# Designing a minibinder against a DUF1439 protein

The target is a DUF1439 domain-containing protein from Comamonadaceae.

Target sequence: MPPRLQHASRRLFLLRASAVALPLGLPLAAHAGFNFFLSEYTASREELQAEITKRFPLTQRYAEVFNVSLLDPVLALDAGANRAALTARLSINSPFLQPSTVGGMVSISSALRYDAPALALRLQDPRAERLELDGVTGRDAERLKRIGGAVAQELLQGYPLRTFKPEELRFGRKTYEIGDITVAQDEIKVQLK

Starting binder: DDNGGVSKNEQIALSALKRATEKLIRMLKAADFSKDSLKEIRKQINVVLAIMRIYYMWFVEDQ

Every structure and binding outcome here is computed, not measured.

## E61R

Binder loop residue E61 forms a salt bridge with target R146. When E61R is evaluated against the starting design, the prediction is unfavorable. The mutant has no reliable pose, plausibly because arginine puts like charges together. The starting design remains the current lead.

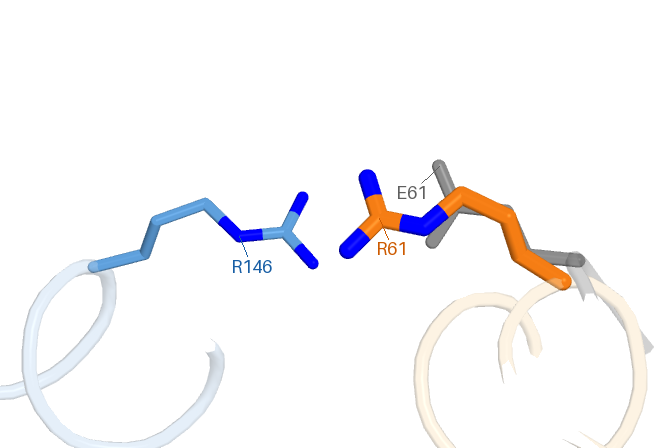
E61R overlaid on the earlier pose near target R146, with the old side chain gray, the new one orange and target residues blue. These views use one predicted model apiece and draw its polar contacts as dashes; the description keeps to bonds found in a majority of the models.

## K8M, N9D, A13L and W58F

In the binder, loop residue K8 has no steady contact, while N9 and helix 1 residue A13 touch target F96. W58, in helix 2, meets target F66, F96, R143, L144 and I147. Together, these changes improve predicted engagement, and the mutant becomes the current lead.

The pose shifts. M8 rests against target F66 and F96, D9 pairs backbones with F96, L13 reaches V65, and F58 meets D140, R143, L144 and I147. Binder G4 also pairs backbones with target T137. Docking of the N-terminal loop may explain the gain, but no single change can be credited.

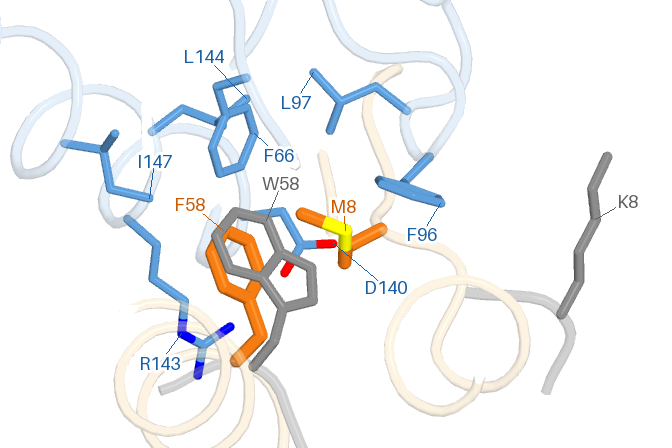
W58F and K8M with target F66, F96, L97, D140, R143, L144 and I147.

## I12K

I12, in binder helix 1, lies against target F96. Per the model, binding after I12K rises sharply, and the change is kept. K12 still touches F96, and its amine can hydrogen-bond to the target's P95 backbone, though these contacts hardly explain so large a gain.

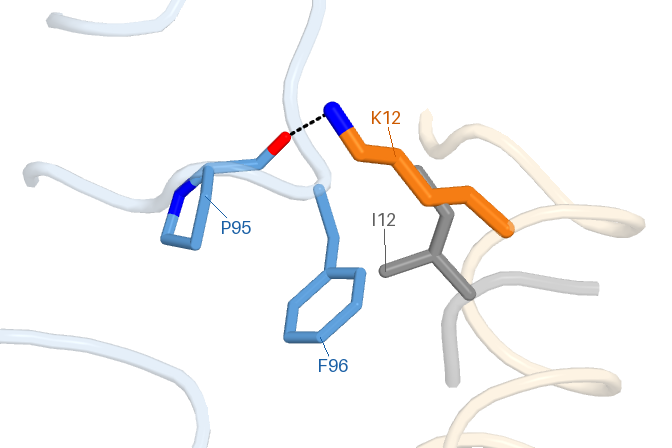
I12K with target P95 and F96.

## I51Y

I51, in binder helix 2, only grazes target A63 and V65. With I51Y, modelled association seems to improve, and this mutant takes the lead. The tyrosine lies against target V65 and F96, suggesting that its ring reaches more of this nonpolar surface.

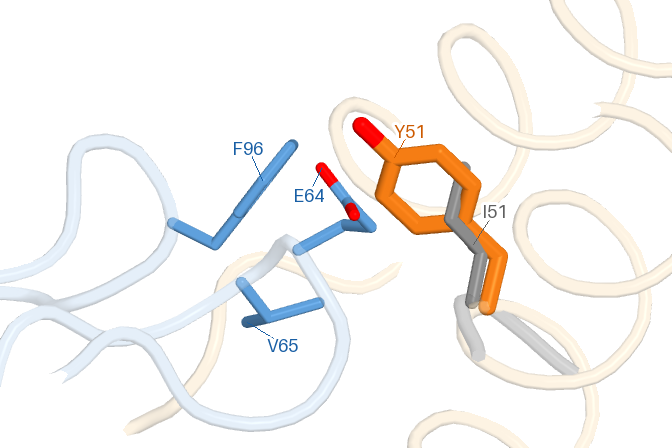
I51Y with target E64, V65 and F96.

## G4N and K12I

Binder G4 pairs backbones with target T137, while K12 touches target F96 and bonds to the P95 backbone. The computed verdict on these changes is neutral, so the current lead stays.

I12 loses the P95 bond, N4 keeps its pairing, and binder N3 gains hydrogen bonds to target R139 and D140. These may offset the loss of lysine, although the changes are not separated here.

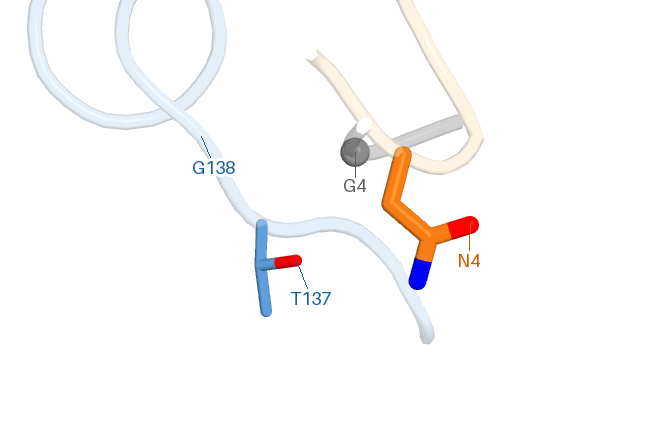
G4N with target T137 and G138.

## M57F

M57, in binder helix 2, contacts target R143 and I147. Predicted engagement with M57F is comparable to the current lead, which stands. The ring adds contact with target R146, but binder E61 and D62 lose their salt bridges, perhaps an even trade.

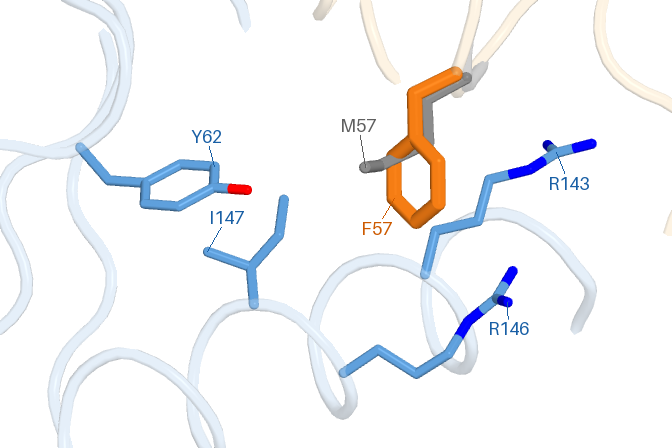
M57F with target Y62, R143, R146 and I147.

## G4D and A50G

Binder G4 pairs with target T137, and helix 2 residue A50 rests on target A63. Modelled binding moves upward after these changes, and both are carried forward.

D4 keeps the pairing, G50 only brushes the target, and binder N3 gains hydrogen bonds to target R139 and D140. Replacing flexible glycine may steady the loop, but a contribution from A50G cannot be excluded.

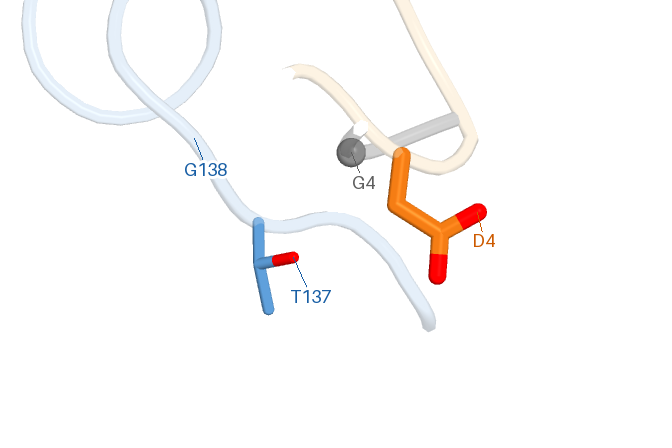
G4D with target T137 and G138.

## D2Y, D4L, G50K and F58V

Binder D2 skims target T137 to R139, D4 pairs with T137, and G50 brushes A63 and V65. Binder F58 sits among target F66, D140, R143, L144 and I147. With these changes, predicted association deteriorates greatly, and the mutant is dropped.

In a shifted pose, Y2 and L4 make no steady contact, binder N3 loses its hydrogen bonds, and K50 meets target E64. V58 keeps target F66 but loses L144 and I147. Both the displaced loop and the smaller side chain at 58 may contribute.

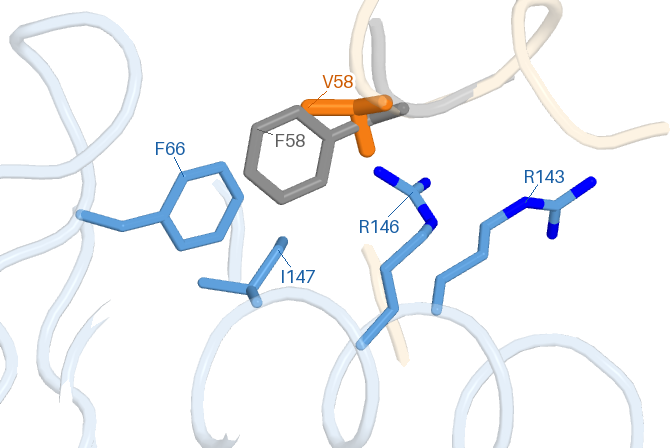
F58V with target F66, R143, R146 and I147, the old binder overlaid on the new pose.

## D62N

Near the binder's C-terminus, D62 forms a salt bridge with target R143. The prediction for D62N is neutral, and the current lead is retained. N62 only grazes target R139 and R143, so this bridge appears dispensable.

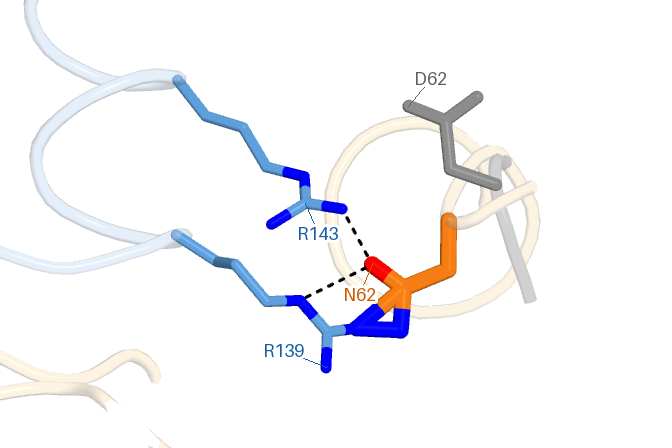
D62N with target R139 and R143.

## R19E, K35E, Y51L and R53L

In the binder's helices, R19 and K35 lack steady contacts, Y51 touches target V65 and F96, and R53 hydrogen-bonds to target Y62. Computed engagement after these changes is comparable to the current lead, and none is kept.

E19 and E35 stay off the interface, and L51 preserves the tyrosine's contacts. The Y62 bond is lost, as are some contacts with target R143, suggesting that neither is essential.

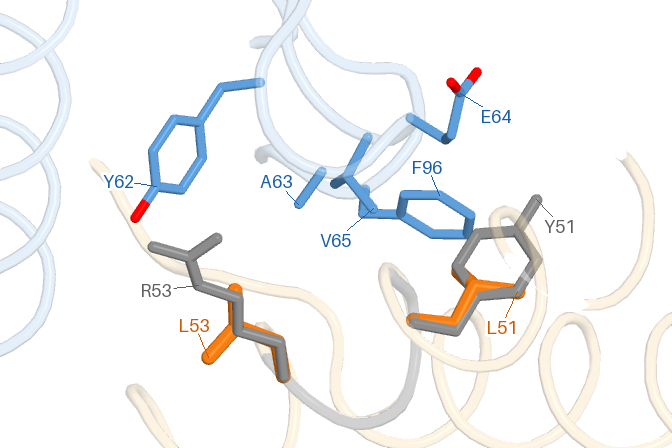
Y51L and R53L with target Y62, A63, E64, V65 and F96.

## Q44M and V47K

In binder helix 2, Q44 has no lasting contact and V47 skims target E64. Per the model, binding moves neither up nor down, leaving the current lead in place. M44 remains unengaged and K47 still only skims E64, probably too peripheral to exploit its opposite charge.

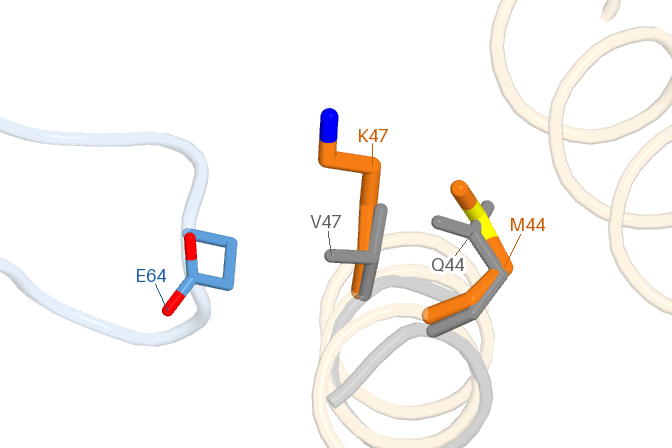
V47K and Q44M with target E64.

## M8L and F58E

Binder M8 touches target F66, F96, L97 and D140, while F58 covers the patch around target F66, L144 and I147. With these changes, modelled association deteriorates severely, and both are discarded.

No dependable pose emerges. Glutamate likely suffers among nonpolar residues and beside target D140, and branched leucine may also fit less well than methionine.

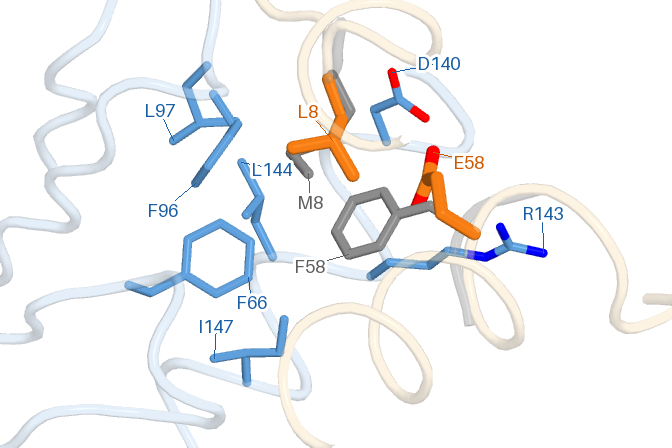
M8L and F58E with target F66, F96, L97, D140, R143, L144 and I147.

## D4N, F33L, Y51I and R53K

Binder D4 pairs with target T137, Y51 touches V65 and F96, and R53 bonds to Y62. Binder loop residue F33 has no steady contact. The computed call on this mutant is neutral, so the current lead stays.

N4 and K53 preserve their hydrogen bonds, and L33 remains unengaged. I51 loses target F96, and the contacts do not explain why undoing the earlier gain costs nothing in this combination.

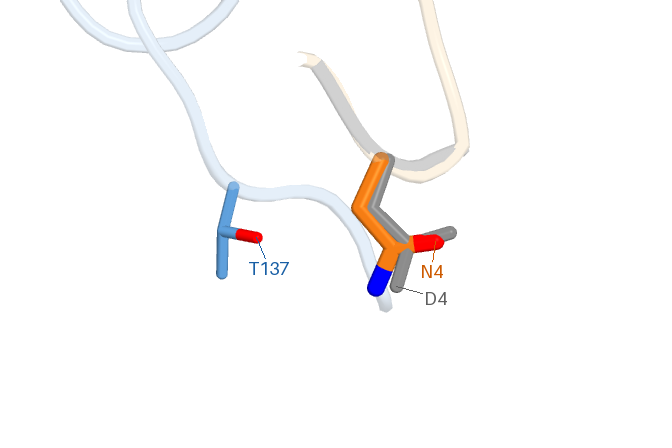
D4N with target T137.

## Y51F

Binder Y51 rests on target V65 and F96. Predicted engagement with Y51F is about level with the current lead, so tyrosine stays. F51 makes the same contacts, implying that the hydroxyl adds little.

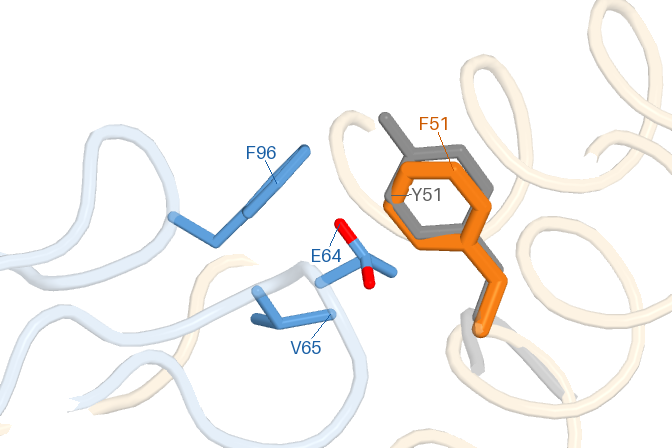
Y51F with target E64, V65 and F96.

## I54Y and F58N

I54, in binder helix 2, nestles against target Y62, A63, V65 and F66. One turn along, F58 covers the patch around target L144 and I147. Modelled binding falls steeply after these changes, and neither is kept.

The mutant cannot be placed with confidence. Tyrosine may crowd its site, while small, polar asparagine probably cannot replace the ring's packing.

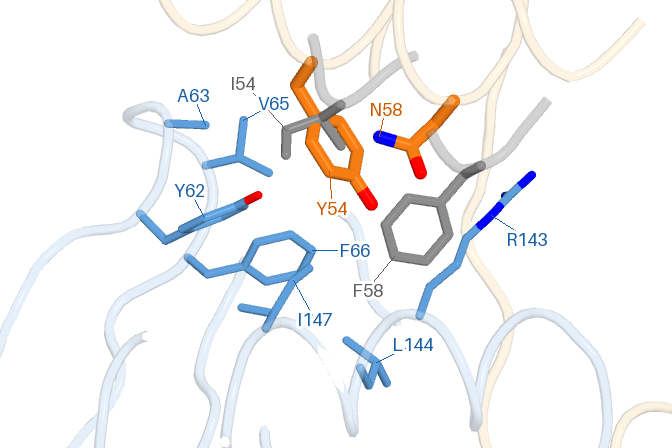
I54Y and F58N with target Y62, A63, V65, F66, R143, L144 and I147.

## N3L and D9V

In the binder's N-terminal loop, N3 hydrogen-bonds to target R139 and D140, and D9 pairs backbones with target F96. With these changes, predicted association is far weaker, and the current lead stands.

There is no trustworthy pose to inspect. Leucine cannot make side-chain hydrogen bonds, and valine may disturb the entry into helix 1, so either could be responsible.

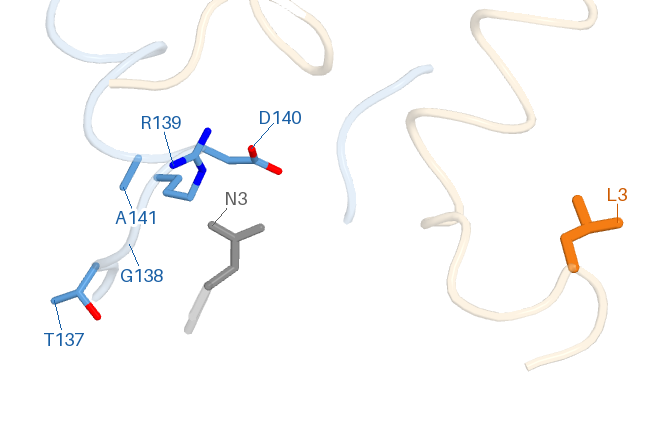
N3L overlaid on the earlier pose, with target T137 through A141.

## L13W

In the current lead, helix 1 residue L13 touches target F96. The prediction for L13W is strongly unfavorable, so leucine stays. W13 still meets F96, but binder M8 loses its packing against target L97 and D140. The bulky ring probably nudges the neighboring loop out of place.

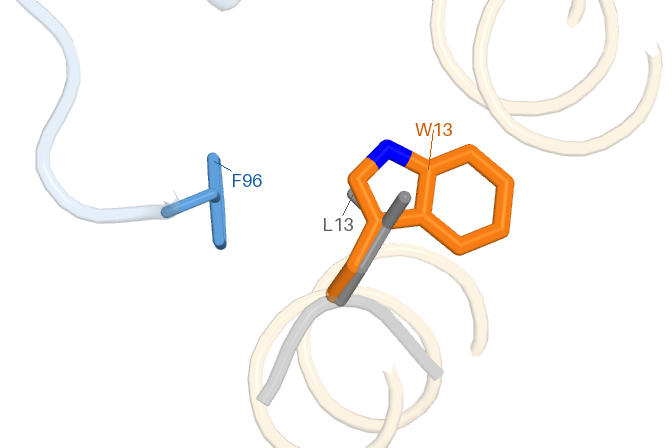
L13W with target F96.

## The final design

The best design is the mutant that adds G4D and A50G to K8M, N9D, I12K, A13L, I51Y and W58F. It is predicted to bind far better than the start, with a confidently modelled interface.

Final sequence: DDNDGVSMDEQKLLSALKRATEKLIRMLKAADFSKDSLKEIRKQINVVLGYMRIYYMFFVEDQ

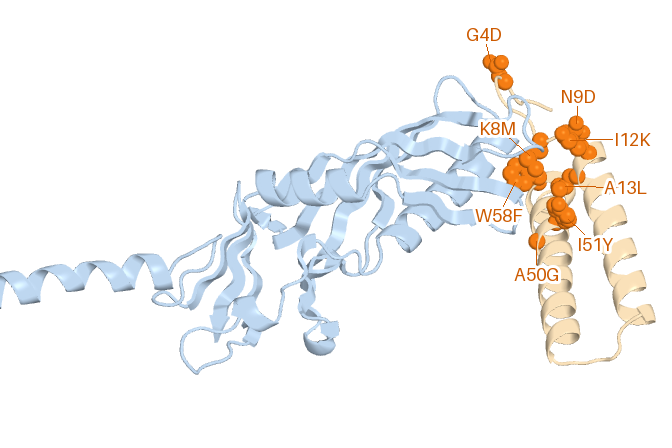
The final complex, with the target pale blue, the binder pale orange and side chains that differ from the start as orange spheres.

## What this target wants from a binder

The predictions favor an N-terminal loop whose positions 4, 7 and 9 pair backbones with target T137, Q98 and F96. In the best design, binder N3 adds hydrogen bonds, V6 and M8 supply nonpolar packing, and position 9 is aspartate. Aspartate or asparagine suits position 4. Beside target F96, the predictions favor leucine at binder position 13 and lysine at 12, although isoleucine at 12 is tolerated alongside G4N.

On binder helix 2, they favor I54 against target Y62, A63, V65 and F66, and F58 against F66, L144 and I147. Tyrosine, phenylalanine or leucine at 51 reaches target V65 and F96, while binder positions 44, 47, 53, 57 and 62 tolerate the changes tried.

The predictions argue against arginine at binder position 61 and tryptophan at 13. Small or polar residues at 58, tyrosine at 54 and hydrophobic replacements at 3, 4 and 9 also look risky, though each appears only in combination with other changes.